Researcher: What surface does the binder cover on our target, a PAS domain S-box protein from Clostridium perfringens?

The target sequence is MNSNLLEVLLDNIPYSVWLIGIDSRFIFVNKYYSNALKLSKEEIIGKSLSEIYTKEVADEYIGNYKLVIEEGRPKLFSGYENGLGYPNGAFLECYLAPIKENGEIKCFLGILQDQSERKKYEEELINQKELLNTIVESIPDGIYHKDKNGKYLKCNDTLVNEYYKKIEKK

The starting design, a 79-residue minibinder, is LNKSILSEKLMEQILEIVLEYVFDENRPKPKLPAIEPEIEAESEEDAKEQFKSVEALGNYIVEVEKVGEKTYRGRIKRR

Modeller: It covers a largely hydrophobic patch where the target's N-terminal helix meets its strands. The binder's first helix lies across target Leu6, Leu10, Leu109 and Ile111, while its loops and second helix gather around target Leu9. All structures and binding changes here are computed by a model, and none is measured.

Researcher: Do the binder edits Ile14Gln, Phe51Leu and Val54Ala leave predicted affinity intact?

Modeller: Yes, it is about the same, so the starting design remains the current lead. Gln14 keeps target Leu10 but trades Leu19 and Leu109 for Leu6. Both other edits give up target Leu9. The binder shifts and gains contacts elsewhere, which may compensate.

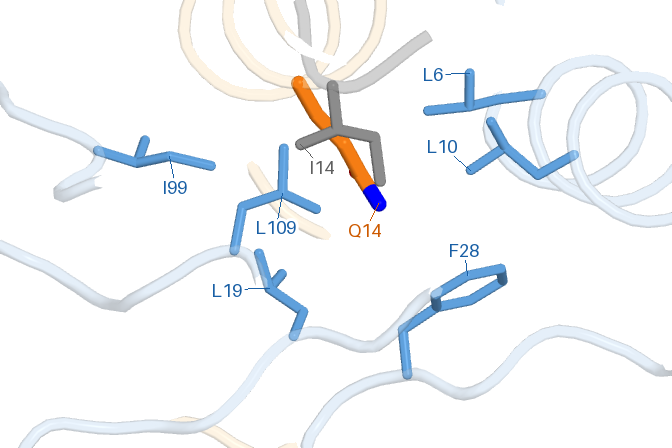
Ile14Gln near target Leu6, Leu10 and Leu19, with the old side chain gray, the new one orange and target residues blue. In every panel, a dashed line is a polar contact in that particular model; the text follows the consensus of the predictions, so the two can differ.

Researcher: Are Val18Met, Tyr21Phe and Arg27Phe predicted to be deleterious to binding?

Modeller: No, they look neutral, and the current lead stays. In a shifted pose, Met18 leaves the target's strands for Leu9 and Leu10. Phe21 keeps its ring against target Tyr15, Tyr95 and Ile111. Positions 21 and 27 both lose their bonds to target Glu93, suggesting those are dispensable.

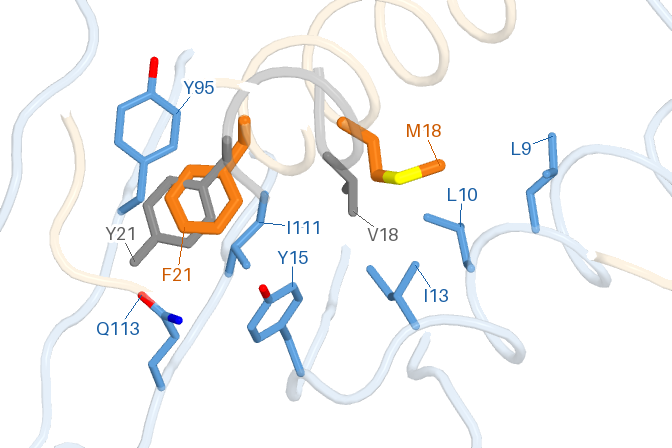
Tyr21Phe and Val18Met among target Leu10, Ile13, Tyr95 and Ile111.

Researcher: State whether Val18Ile, Tyr21Ile and Ser53Asp look favourable or unfavourable.

Modeller: Unfavourable in the prediction, so they are dropped. The pose shifts, Ile18 trades target Ile13 for Leu10, and Asp53 hydrogen-bonds to the target's N-terminal backbone. Ile21 loses target Tyr15 and Glu93, perhaps because a branched chain covers less than a ring.

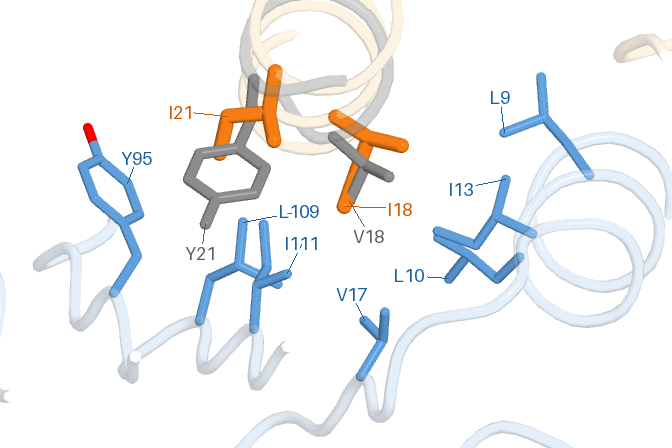
Val18Ile and Tyr21Ile near target Val17, Tyr95, Leu109 and Ile111.

Researcher: Does expected affinity survive Gln13Arg, Arg27Met and Lys48Leu?

Modeller: It actually increases, and this becomes the current lead. Met27 replaces a salt bridge to target Glu93 with packing on Tyr95, whose ring suits a flexible nonpolar chain. Arg13 and Leu48 make no lasting contact, while binder Met11 gains target Leu10 and Phe28. No single edit can take the credit.

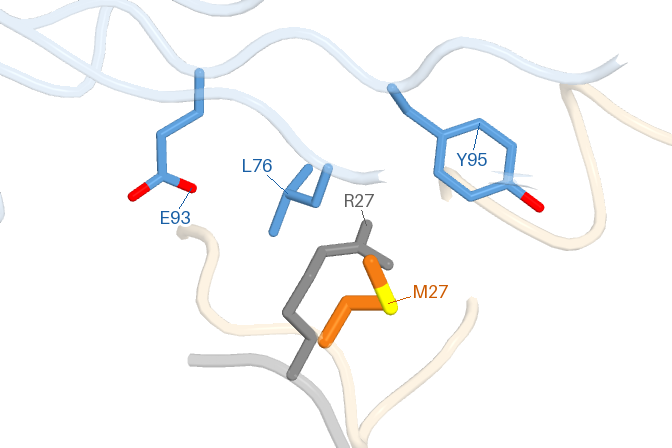
Arg27Met beside target Leu76, Glu93 and Tyr95.

Researcher: Would Ile5Thr, Met11Phe and Leu19Phe harm binding?

Modeller: Yes, the predicted loss is large, and they are discarded. Thr5 lets go of target Ile27, and Phe19 finds no partner. Phe11 keeps target Leu6, Leu10 and Phe28 but loses Glu7. A rigid ring may fit there less well than methionine.

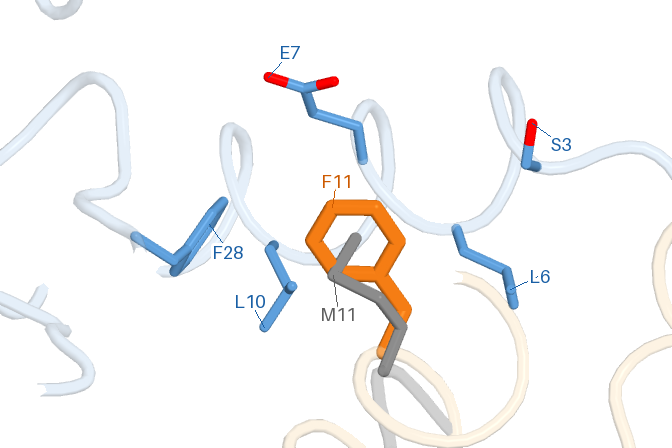
Met11Phe among target Leu6, Glu7, Leu10 and Phe28.

Researcher: Are Glu8His, Leu10Trp and Leu19Ile favourable or unfavourable?

Modeller: Favourable, by prediction, giving a new current lead. His8 packs on target Leu6 instead of Met1, and Ile19 stays off the target. Trp10 leaves target Leu19 for Ile99, where its broad ring plausibly covers more nonpolar surface.

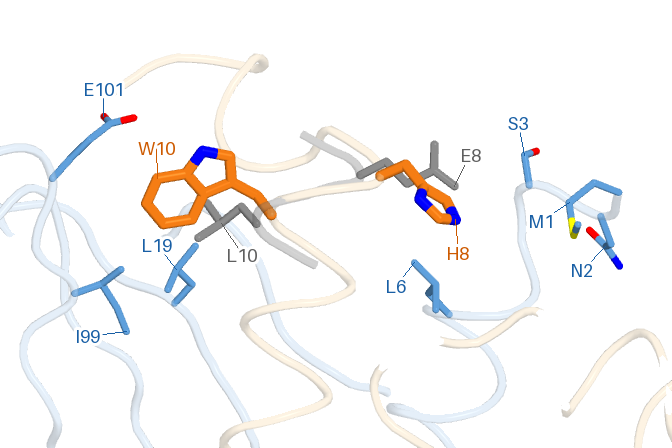
Glu8His and Leu10Trp near target Met1, Leu6, Leu19 and Ile99.

Researcher: Is affinity preserved with Glu12Ala, Leu15Gly and Ile39Phe?

Modeller: No, predicted affinity falls sharply, so the current lead stands. The model cannot place this variant reliably, leaving no new contacts to read. Glu12 packs on target Leu6 in the current lead, and Leu15 on Leu9 and Leu10. Glycine removes that side chain and may loosen the helix.

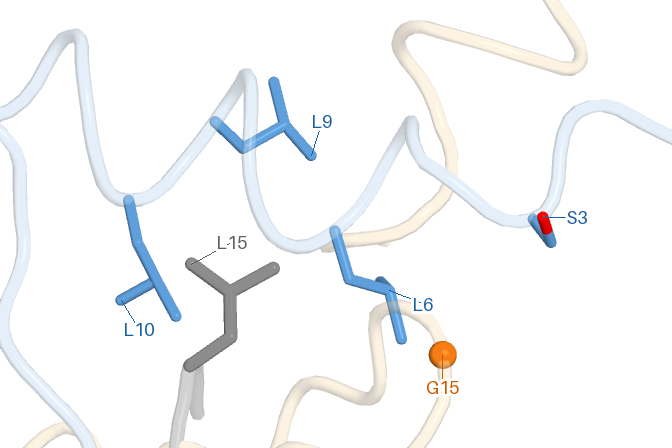
Leu15Gly, overlaid on the earlier design's pose, near target Leu6, Leu9 and Leu10.

Researcher: Are Glu36Ile, Glu38Leu and Val54Ala deleterious?

Modeller: Yes, strongly so in the model, and none is kept. Neither new side chain at 36 or 38 gains real packing, and Ala54 largely withdraws from target Leu5, Leu6 and Leu9. Val54Ala also appears in the neutral first trial, so its cost may depend on context.

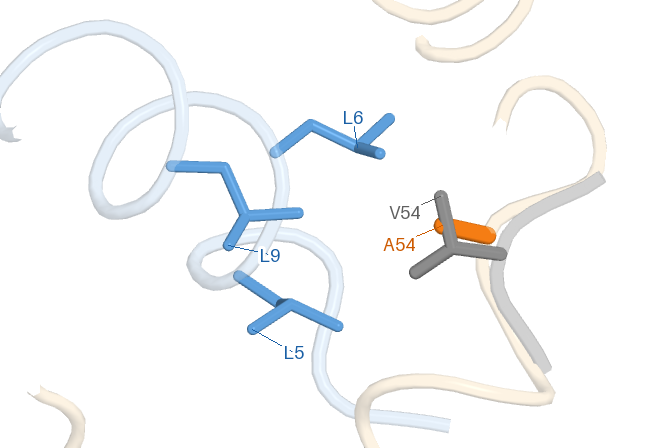
Val54Ala facing target Leu5, Leu6 and Leu9.

Researcher: Which way do Ile14Leu, Leu32Phe and Phe51Asp move binding?

Modeller: The prediction is very unfavourable, and they are set aside. No dependable pose emerges. The original residues at 14, 32 and 51 rest on target Leu10 and Leu19, Pro14, and Leu9 respectively. Putting aspartate's charge against a leucine is a plausible culprit, though unproven.

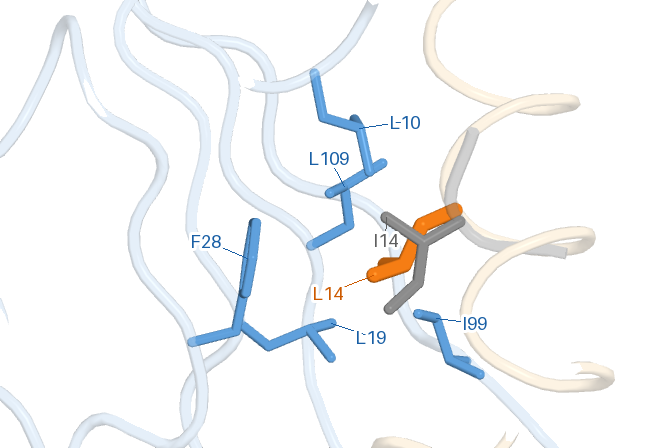
Ile14Leu near target Leu10, Leu19 and Phe28.

Researcher: Do Met11Glu, Leu32Gly and Gln50Ser leave affinity intact?

Modeller: No, computed affinity drops steeply, and the current lead holds. Glu11 loses target Glu7 and Phe28 and sets a charge beside Leu6 and Leu10, probably a poor match. Gly32 gives up target Pro14, while position 50 only grazes the target either way.

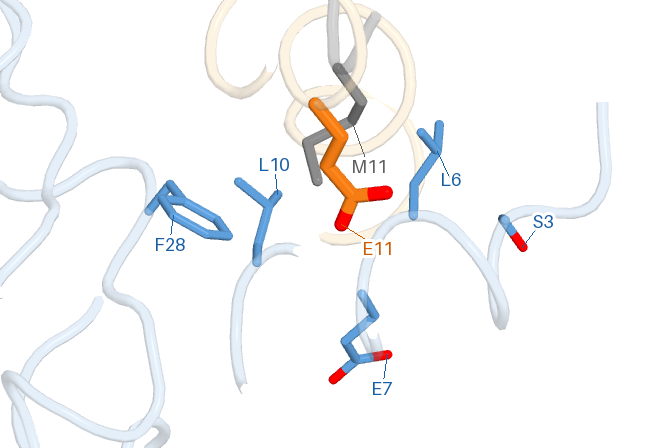
Met11Glu beside target Leu6, Glu7, Leu10 and Phe28.

Researcher: Do Leu15Ile, Ile17Val and Tyr21His damage binding?

Modeller: Yes, they are predicted to be highly deleterious and are left behind. Ile15 and Val17 keep their predecessors' partners. His21 retains the hydrogen bond to target Gln113 but loses Tyr15, and binder Met11 loses target Phe28. These modest changes do not fully explain so large a drop.

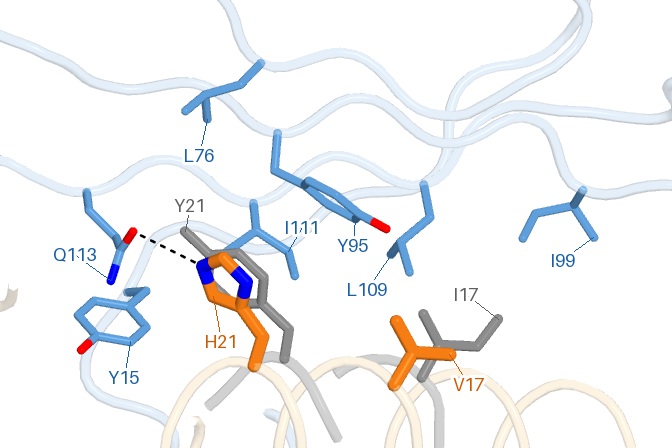
Tyr21His and Ile17Val near target Tyr95, Leu109, Ile111 and Gln113.

Researcher: State whether Leu1Val, Pro28Leu and Pro30Val help or hinder.

Modeller: They hinder predicted binding greatly, so the current lead is unchanged. Val1 loses target Ile27, Leu28 loses target Leu76, and Val30 moves from target Gln115 to Arg118. Prolines restrict backbone motion, so replacing both may slacken this binder loop.

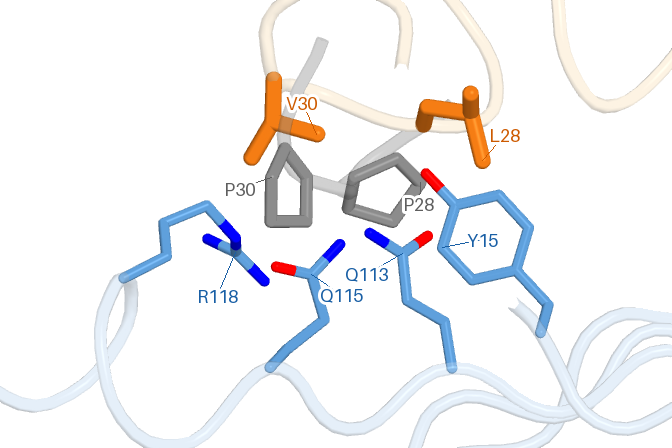
Pro28Leu and Pro30Val, with the old binder overlaid on the new pose, near target Tyr15, Gln113, Gln115 and Arg118.

Researcher: Does affinity hold with Leu1Tyr, Trp10His and Ile17Phe?

Modeller: No, expected affinity is much lower, and these are not retained. Tyr1 loses target Ile27 and His10 loses Ile99. Phe17 reaches target Ile99 as well as Leu109, but the binder shifts and its Val18 loses target Leu10 and Leu109. The added bulk may displace the helix.

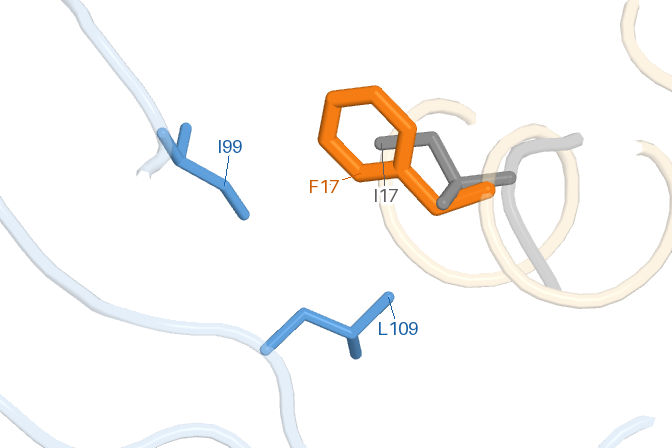
Ile17Phe against target Ile99 and Leu109.

Researcher: Are His8Glu, Ile19Leu and Lys29Glu deleterious?

Modeller: No, they are predicted to be advantageous, and this becomes the current lead. The first two restore starting residues, with Glu8 back on target Met1 and Leu19 brushing Ile13. Glu29 loses target Gln113, while binder Glu36 gains a backbone hydrogen bond to target Asn12. Other packing is lost, so the contacts do not clearly explain the gain.

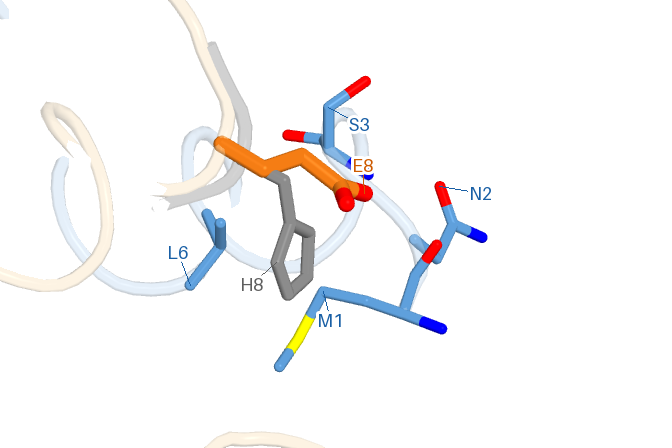
His8Glu near target Met1, Asn2, Ser3 and Leu6.

Researcher: Do Trp10Thr, Met11Glu and Met27Asn look favourable or unfavourable?

Modeller: Unfavourable in the model, so the current lead stays. Thr10 exchanges packing on target Ile99 and Cys107 for a hydrogen bond to Glu101. Glu11 keeps only target Leu6, and position 27 makes no lasting contact before or after. The new polar bonds apparently fail to repay the lost packing.

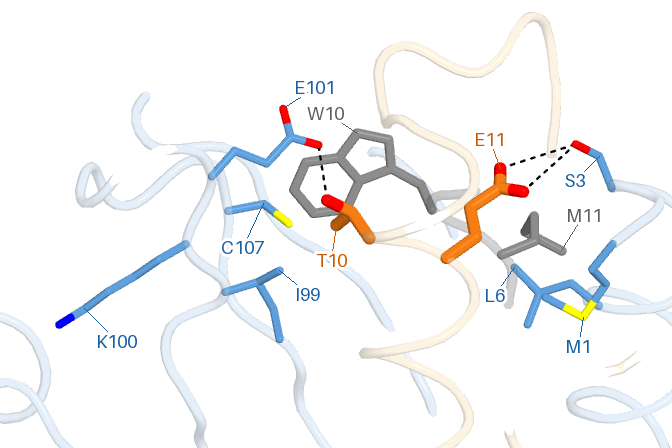
Met11Glu and Trp10Thr near target Leu6, Ile99, Glu101 and Cys107.

Researcher: Do Leu6Gly, Leu32Ala and Pro37Lys leave affinity intact?

Modeller: No, predicted affinity falls a long way, and they are dropped. Gly6 trades packing on target Ile27 for a backbone bond to Ser3. Ala32 loses target Pro14, and Lys37 moves from target Leu9 to Val8. Binder Leu15 also loses target Leu9 and Leu10, which suggests the target's helix is less well covered.

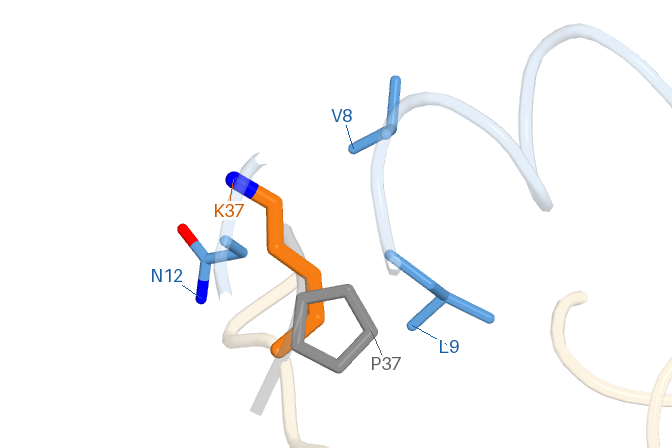
Pro37Lys beside target Val8, Leu9 and Asn12.

Researcher: Are Glu8Asp, Leu19Arg and Val22Ala harmful to binding?

Modeller: Yes, severely so in the prediction, and they are not carried forward. Asp8 gains contacts along the target's N-terminus, including a hydrogen bond to the Ser3 backbone. Arg19 finds no partner, and Ala22 loses target Tyr15. That lost packing may outweigh the additions.

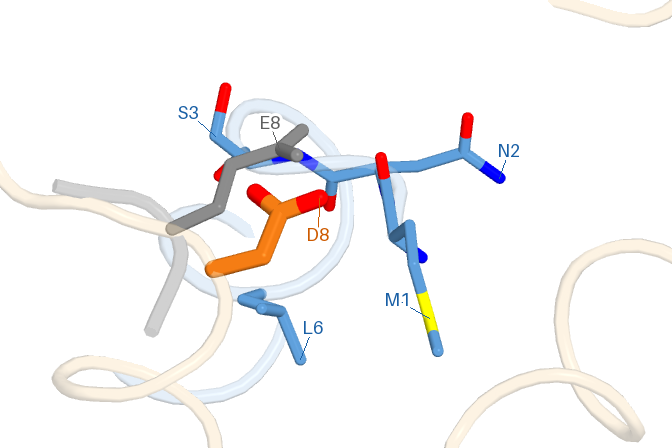
Glu8Asp among target Met1, Asn2, Ser3 and Leu6.

Researcher: Which design is best overall, and what does this target want?

Modeller: The best comes from the trial of His8Glu, Ile19Leu and Lys29Glu. It differs from the start by Leu10Trp, Gln13Arg, Arg27Met, Lys29Glu and Lys48Leu. Its predicted binding is far better, with a confidently modelled interface.

Its sequence is LNKSILSEKWMERILEIVLEYVFDENMPEPKLPAIEPEIEAESEEDALEQFKSVEALGNYIVEVEKVGEKTYRGRIKRR

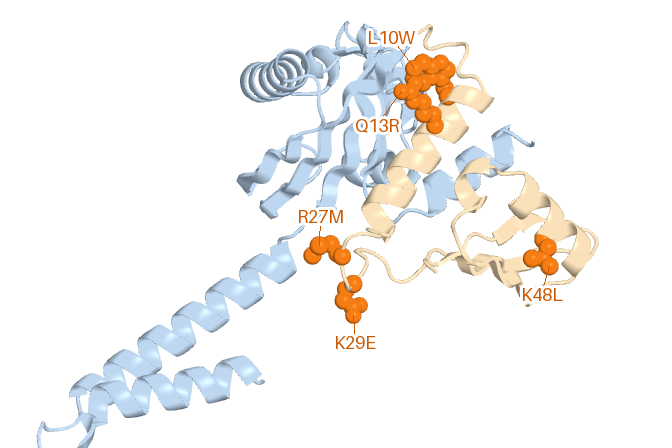
The final complex, with the target pale blue, the binder pale orange and side chains that differ from the start as orange spheres.

Modeller: The predictions favour a mostly nonpolar face on the binder's first helix, although grouped edits make each preference an inference. They favour tryptophan at 10 against target Ile99 and Cys107, methionine at 11 against target Leu6, Leu10 and Phe28, and leucine at 15 against target Leu9 and Leu10. Medium aliphatic chains at 14, 17 and 18 cover target Leu19, Leu109 and Ile111. Position 21 suits tyrosine or phenylalanine against target Tyr95.

Around that core, binder Val22 and Leu32 cover target Tyr15 and Pro14, while binder Pro37, Phe51, Val54 and Leu57 surround target Leu9. The predictions argue against charge at 11 or 51, extra bulk at 11 or 17, trimming 15, 22 or 32, replacing the loop prolines, and trading hydrophobic packing for hydrogen bonds at the edge.